# Designing a minibinder against the bacterial ribonuclease P protein

This site on the bacterial ribonuclease P protein component poses a problem of mixed chemistry: a nonpolar patch lies among arginines and lysines. A binder has to cover the greasy surface while accommodating the charges around it.

Target sequence: MLPKVHRLTNSEDFRRTVRSGQRSVTPTLVLHSAFDGGDDPARFGVTVSKSVGGSVVRHRVARQIRHGILDRLTDVPSGSRWVIRALPAAGAQASGDRASPGTDVQDGIELALRGTGR

Starting binder: SDEEEAEYIAFLKDNFGDEMSPKMLKKVKKHYSPSELAILVDKNASEDDRMDLFFEVMMFVMEEEDEEEEDDQ

Structure prediction before any mutation:
């Protein structure tokens, strides 16, 4: 449930972020980030492939990622673009007490910001 | 339906351009069911569901391109 202003809607931005962006890896997610330095709101794309699990599991993972994004949103630089990929392990972690996708997306954002000196 | 299929194929070509080659479209149609792909153009589906599927398809396309490159090495 990300606000529309914070959703990626441009395939070129998505592709550039994945191909040329900084890659940050967590136990359940890979994050791609690009920092354009503009004033527009940060935008996120969340992808959960079928390898993660069935439809219910994938929706749960996606919701957890989006909630984690919303909890850190004020710390995310304007003008940034993000693509988050769920790894197969995210399905198992979405229902357990171990690292969750929501916690991992926050850790991944922190790692990416540290990589830029921010 | 055939009309829904024509719609989502047009949507895919419009949004992916040359990346949605005939070969890539075949891969996408093999991986996703017609009812899943119809969500991309279904006005009754929630916007969240349409955008989630759209980004999933984009990642799939990029991963298929990368995997072909890795398999050659």
């Amino acid at each position: 449930m990300l606000p529309k202003v914070h959703r990626l809607t441009n395939s070129e931005d998505f592709r550039r972020t994945v191909r040329s962006g900084q890659r940050s890896v967590t136990p359940t997610l890979v994050l791609h980030s690009a920092f354009d330095g503009g004033d527009d709101p940060a935008r996120f794309g969340v992808t959960v492939s079928k390898s993660v699990g069935g439809s219910v599991v994938r929706h749960r993972v996606a919701r957890q990622i989006r909630h984690g994004i919303l909890d850190r949103l004020t710390d995310v630089p304007s003008g940034s673009r993000w693509v988050i990929r769920a790894l197969p392990a995210a399905g198992a972690q979405a229902s357990g007490d171990r690292a969750s996708p929501g916690t991992d997306v926050q850790d991944g954002i922190e790692l990416a910001l540290r990589g830029t000196g921010r | 339906s055939d009309e829904e299929e024509a719609e989502y194929i047009a949507f895919l070509k419009d949004n992916f351009g040359d990346e949605m080659s005939p070969k890539m479209l075949k891969k996408v149609k093999k991986h996703y069911s017609p009812s899943e792909l119809a969500i991309l153009v279904d006005k009754n589906a929630s916007e969240d569901d349409r955008m989630d599927l759209f980004f999933e398809v984009m990642m799939f396309v990029m991963e298929e391109e990368d995997e072909e490159e890795e398999d050659d090495q």

The binder is an acidic, 73-residue helical protein that docks mainly through its fourth helix. Its Phe55, Met58 and Met59 gather around target Phe14, while its carboxylates pair with basic residues nearby. Every structure and binding outcome here comes from computation, with nothing measured. Each mutant is compared with the parent, the best design up to that point.

1. Changing aspartate 48 to glutamate and methionine 51 to phenylalanine leaves predicted affinity about the same. Both lie on helix 4. The longer acid trades a salt bridge with target Arg7 for one with Arg66, and the ring rests on target Thr9 as the methionine did. These look like even exchanges, and neither is kept.

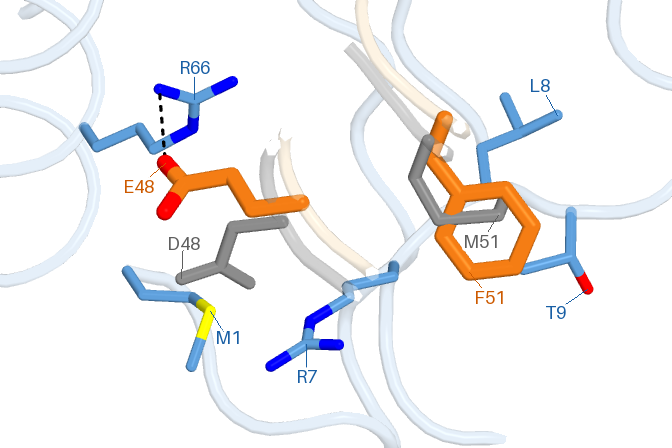
Aspartate 48 to glutamate and methionine 51 to phenylalanine near target Met1, Arg7, Thr9 and Arg66, with old side chains gray, new ones orange and target residues blue. The close-ups each come from a single predicted structure, whose polar contacts are dashed; only those that persist from model to model count as bonds in the text.

2. Asparagine 15 to lysine, together with glutamate 19 to arginine, gives a large predicted gain. In helix 1, where the asparagine had no stable partner, Lys15 makes a backbone hydrogen bond to target Ser11. In the following loop, Arg19 gives up the glutamate's salt bridge with target Arg15 but hydrogen-bonds to Ser11 and pairs with Glu12. Binder Phe16 also settles against Ser11. This polar network seems to outweigh the like charge of target Arg15, though the credit cannot be divided between the changes. The mutant becomes the parent.

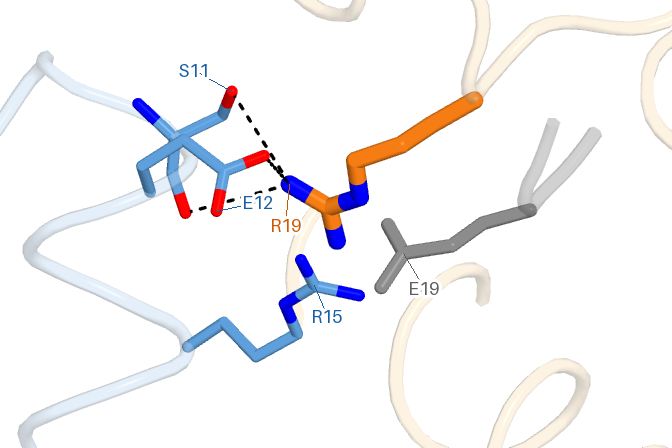
Glutamate 19 to arginine, with target Ser11, Glu12 and Arg15.

3. With methionine 58 changed to arginine, computed binding goes down sharply. The helix 4 methionine lies against target Ser11 and Phe14. Arginine keeps those contacts and hydrogen-bonds to the backbone of Thr9, but binder Lys15 and Phe16 lose Ser11, and the loop's bridge to target Glu12 breaks. A bulky charge probably fits badly at this nonpolar spot. Methionine stays.

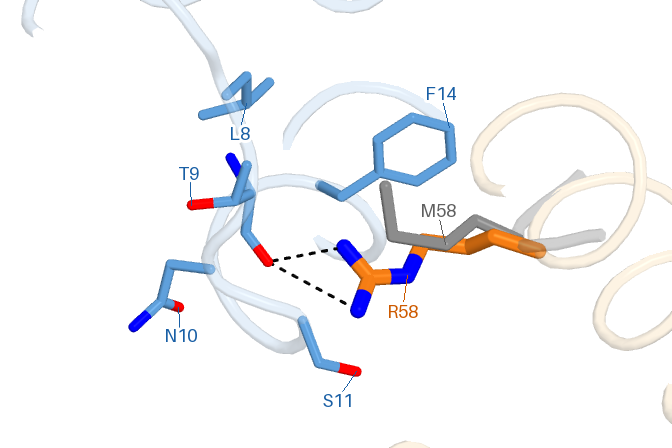
Methionine 58 to arginine, beside target Thr9, Ser11 and Phe14.

4. The mutant combining aspartate 52 to glutamate with glutamate 65 to leucine is a much poorer predicted binder. On helix 4, Asp52 hydrogen-bonds to target His59 and pairs with Arg66, whereas the longer glutamate only grazes its surroundings. Further along, leucine forfeits the salt bridge to target Arg15 and finds no lasting substitute. Either loss could be responsible, and both changes are dropped.

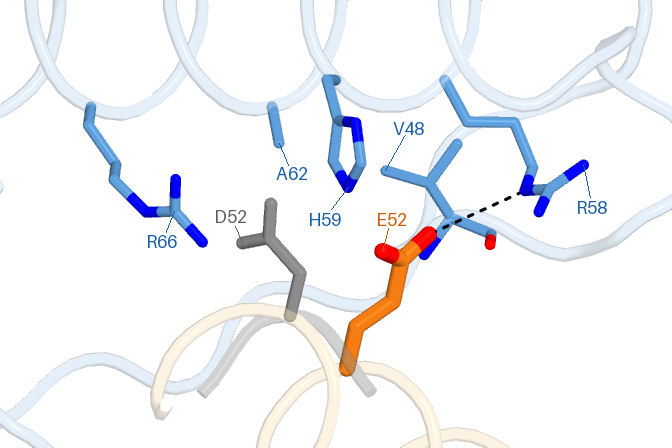
Aspartate 52 to glutamate, among target Val48, Arg58, His59 and Arg66.

5. Arginine 19 to glutamine lowers predicted affinity. Glutamine hydrogen-bonds to target Arg15 but loses the links to Ser11 and Glu12, and binder Lys15 and Phe16 leave Ser11 too. Since this change comes alone, it shows that the loop arginine contributes, probably through both its reach and its charge. The parent stands.

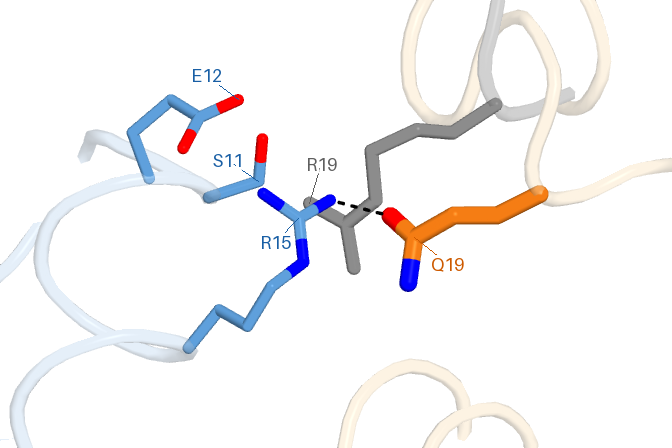
Arginine 19 to glutamine, facing target Ser11, Glu12 and Arg15.

6. For methionine 62 to threonine, the predicted effect is positive. The smaller side chain on helix 4 touches the same target residues, Arg15 and Val18. Nearby, binder Met59 gains contact with Val18, while Phe55 loses Thr47. Less bulk may let the helix seat more comfortably, although the contacts give no clear explanation. Thr62 is carried forward.

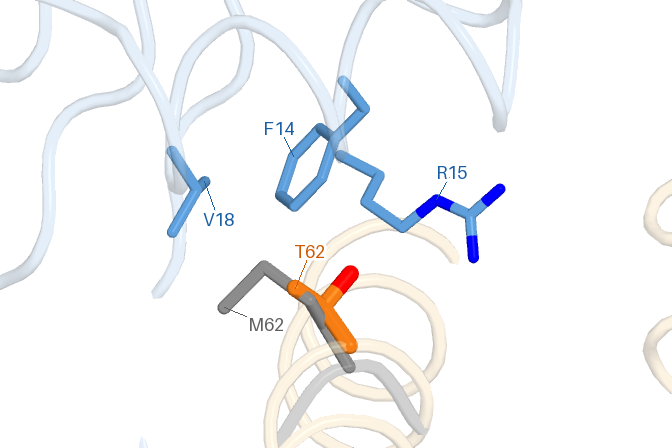
Methionine 62 to threonine, near target Phe14, Arg15 and Val18.

7. Methionine 58 to arginine, now on the Thr62 parent, brings a large predicted loss. The methionine sits against target Ser11 and Phe14, but the mutant has no reliable docked structure from which to read new contacts. The charge is again the likely trouble, and the change is discarded.

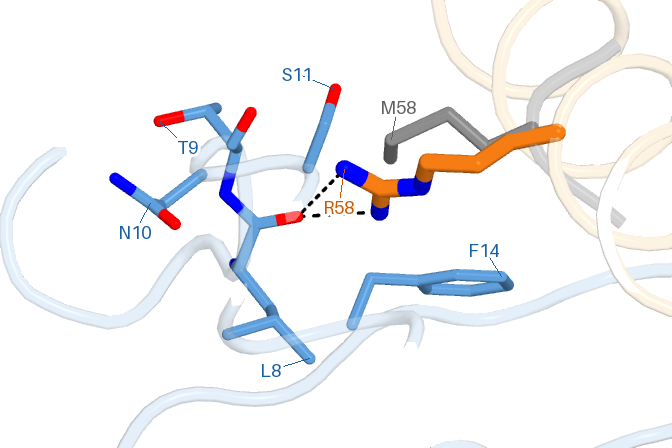
Methionine 58 to arginine, with target Leu8 through Ser11 and Phe14.

8. Returning arginine 19 to glutamate while changing phenylalanine 54 to leucine makes a poorer predicted binder. Glu19 recovers its salt bridge with target Arg15 at the expense of the Ser11 and Glu12 contacts. On helix 4, Leu54 touches target Thr9 just as the ring did. The glutamine mutant points to position 19 as the likelier cause, but the leucine is not tested alone. Neither is retained.

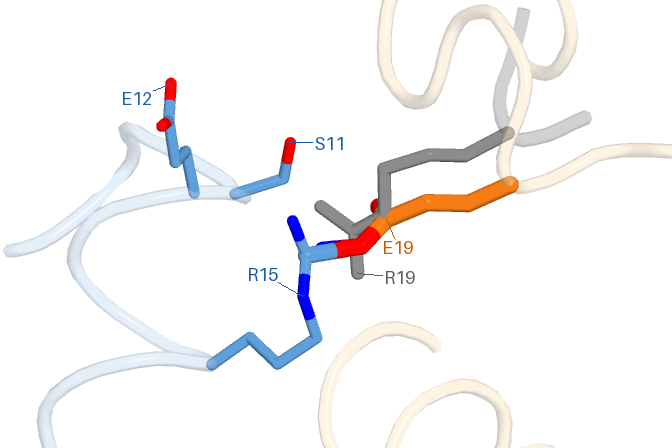
Arginine 19 to glutamate, alongside target Ser11, Glu12 and Arg15.

9. Predicted affinity is far lower when tyrosine 32 becomes asparagine. From the loop before helix 3, the tyrosine leans on target Lys50, while the short amide holds no consistent contact. Binder Asp48 and Asp52 also lose their bonds to target Arg66 and His59. The ring may therefore support the binder's wider arrangement as well as covering the lysine. Tyrosine is kept.

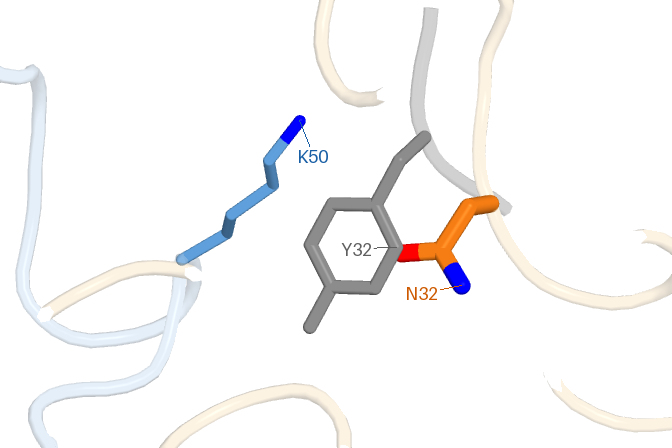
Tyrosine 32 to asparagine, next to target Lys50.

10. Glutamate 65 to arginine has a negative predicted effect. Near the end of helix 4, the salt bridge to target Arg15 gives way to neighbouring positive charges, and binder Glu69 loses its pairing with target Arg19. Some added packing elsewhere apparently cannot compensate, so the parent is unchanged.

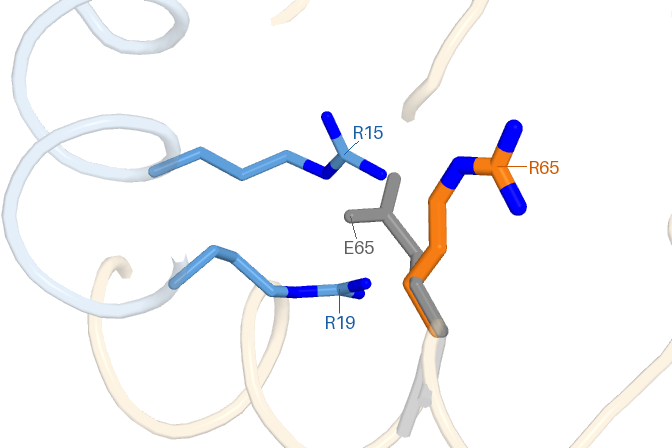
Glutamate 65 to arginine, opposite target Arg15 and Arg19.

11. Computed binding goes down with glutamate 65 to valine. Valine touches target Arg15 but cannot pair with its charge. Because both a neutral and a basic replacement fall short, the missing salt bridge is a better common explanation than repulsion. Glu65 remains.

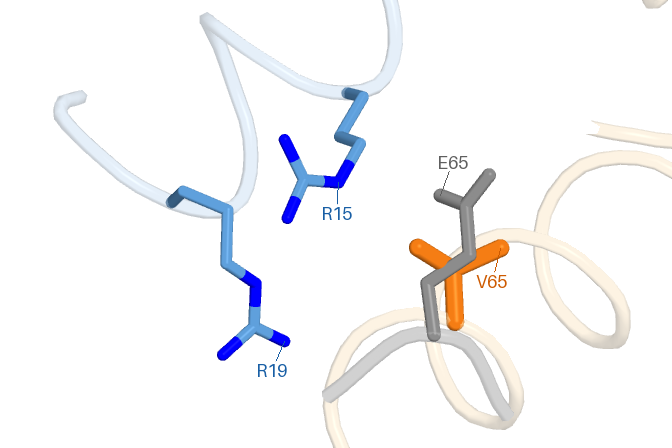
Glutamate 65 to valine, with target Arg15 and Arg19.

12. Phenylalanine 55 to isoleucine produces a large predicted loss. From the middle of helix 4, the ring spans target Leu8, Phe14, Gly45 and Val46. Isoleucine keeps Phe14 and Gly45 and picks up Thr47, but loses Leu8 and Val46. Glycine leaves the target's strand open here, and a flat ring probably covers it better than a branched chain can. The change is rejected.

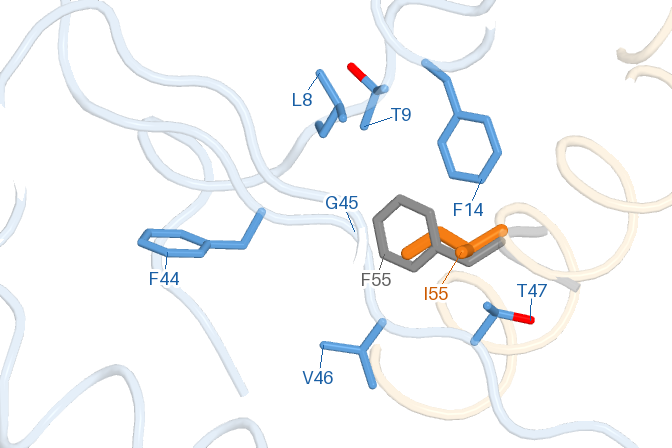
Phenylalanine 55 to isoleucine, against target Leu8, Phe14 and the strand from Phe44 to Thr47.

13. Methionine 51 to aspartate, with aspartate 66 to glutamate, yields a better predicted binder. The methionine only brushed target Arg7 and Thr9, whereas Asp51 sits against Arg7 and forms a salt bridge. At the far end of helix 4, Glu66 loses the aspartate's bridge to target Arg19 and hardly meets it. The new Arg7 pairing is the more plausible source of the gain, though it is never isolated. Both changes enter the parent.

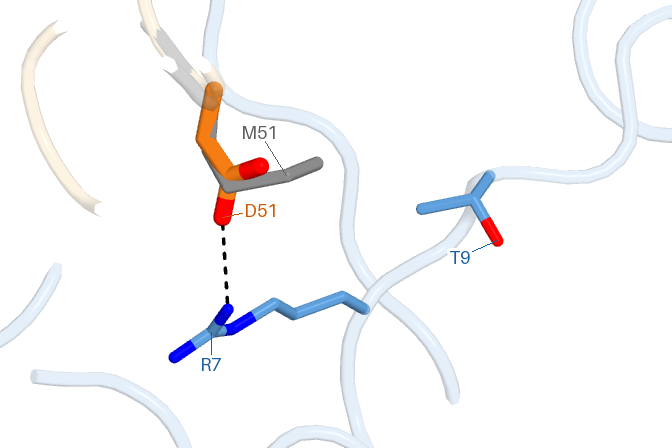
Methionine 51 to aspartate, near target Arg7 and Thr9.

14. On this parent, methionine 58 to arginine gives much lower predicted affinity. The methionine now contacts target Thr9 as well as Ser11 and Phe14, while the arginine mutant cannot be placed with confidence. A similar outcome in three backgrounds suggests a local mismatch, and methionine is retained.

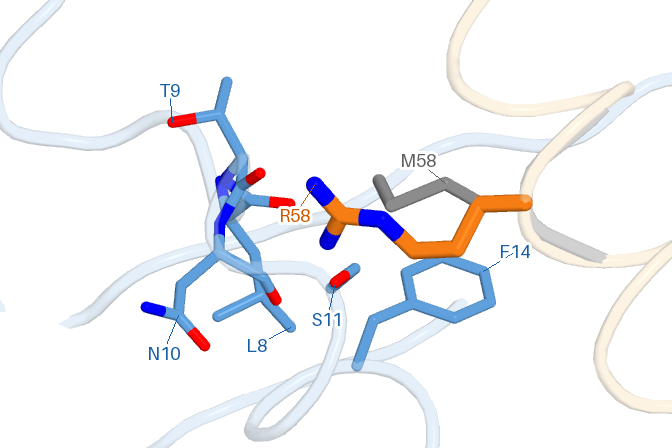
Methionine 58 to arginine, overlaid on the parent's pose, with target Thr9, Ser11 and Phe14.

15. The predicted effect of aspartate 51 to leucine plus phenylalanine 55 to glutamate is negative. Leucine still touches target Arg7, without the salt bridge. Glu55 pairs with target Arg7 and Arg66 and hydrogen-bonds to the Val46 backbone, but abandons Leu8, Thr9 and Phe14. These polar bonds may only partly repay the lost ring, although the leucine could share the cost. Neither change is adopted.

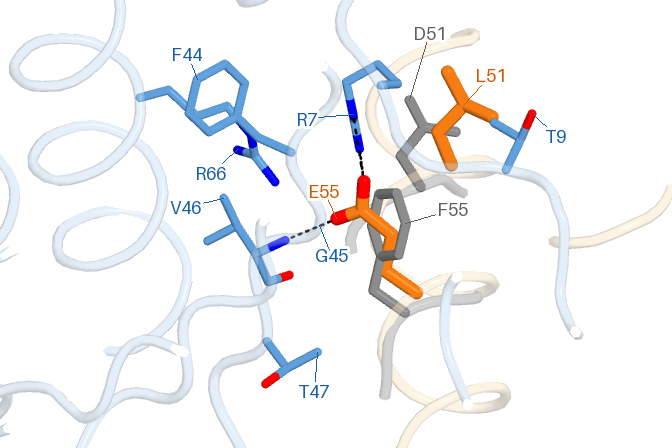
Phenylalanine 55 to glutamate and aspartate 51 to leucine, with target Arg7, Thr9, Gly45, Val46 and Arg66.

16. Phenylalanine 16 to leucine makes no clear difference to computed binding. The smaller helix 1 side chain only skims target Ser11, and binder Arg19 loses a hydrogen bond to Ser11 and its bridge to Glu12. The contacts do not explain why this is tolerated. Phe16 stays.

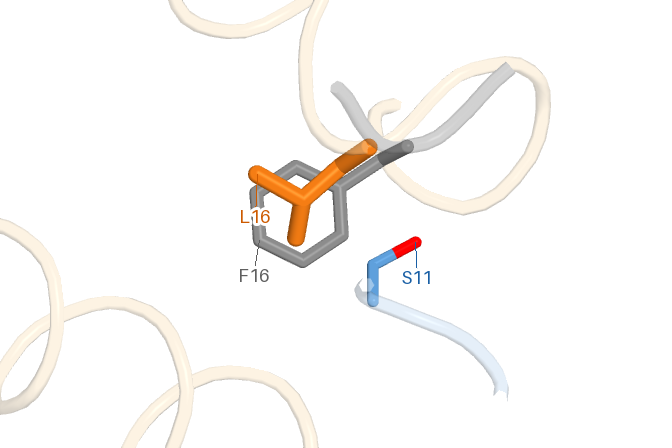
Phenylalanine 16 to leucine, beside target Ser11.

The best design is mutant 13, carrying Lys15, Arg19, Asp51, Thr62 and Glu66. It is a far better predicted binder than the starting design, and its interface is modelled with confidence.

Final binder: SDEEEAEYIAFLKDKFGDRMSPKMLKKVKKHYSPSELAILVDKNASEDDRDDLFFEVMMFVTEEEEEEEEDDQ

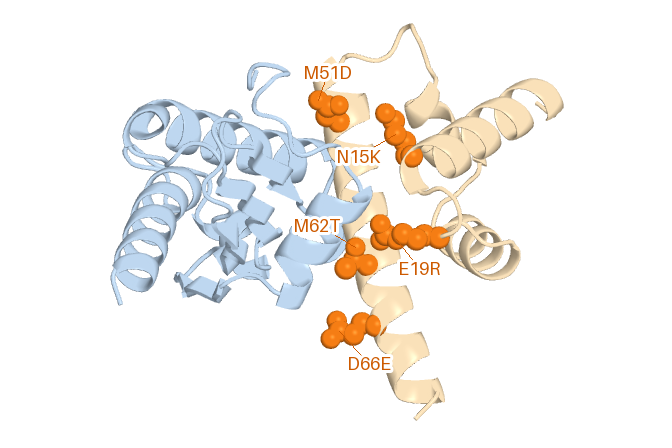
The final complex, with the target pale blue, the binder pale orange and side chains that differ from the start as orange spheres.

For this target, the predictions favor a nonpolar centre with an acidic rim. The centre needs an aromatic ring at binder position 55, over target Leu8, Phe14 and Gly45, and an uncharged residue such as methionine at 58. Met59, never varied, completes this cluster, and threonine is preferred to methionine at 62. On the rim, glutamate at 65 suits target Arg15. Aspartates at 51 and 52 appear to suit Arg7 and the His59/Arg66 pair, respectively, though that evidence comes from double mutants. Around target Ser11 and Glu12, the preference switches to arginine at binder position 19. Tyrosine at 32 is also favored, even though its Lys50 contact is not evident in the final model. The changes to avoid are arginine at 58, loss of the ring at 32 or 55, removal of the acid at 65, and glutamine or probably glutamate at 19.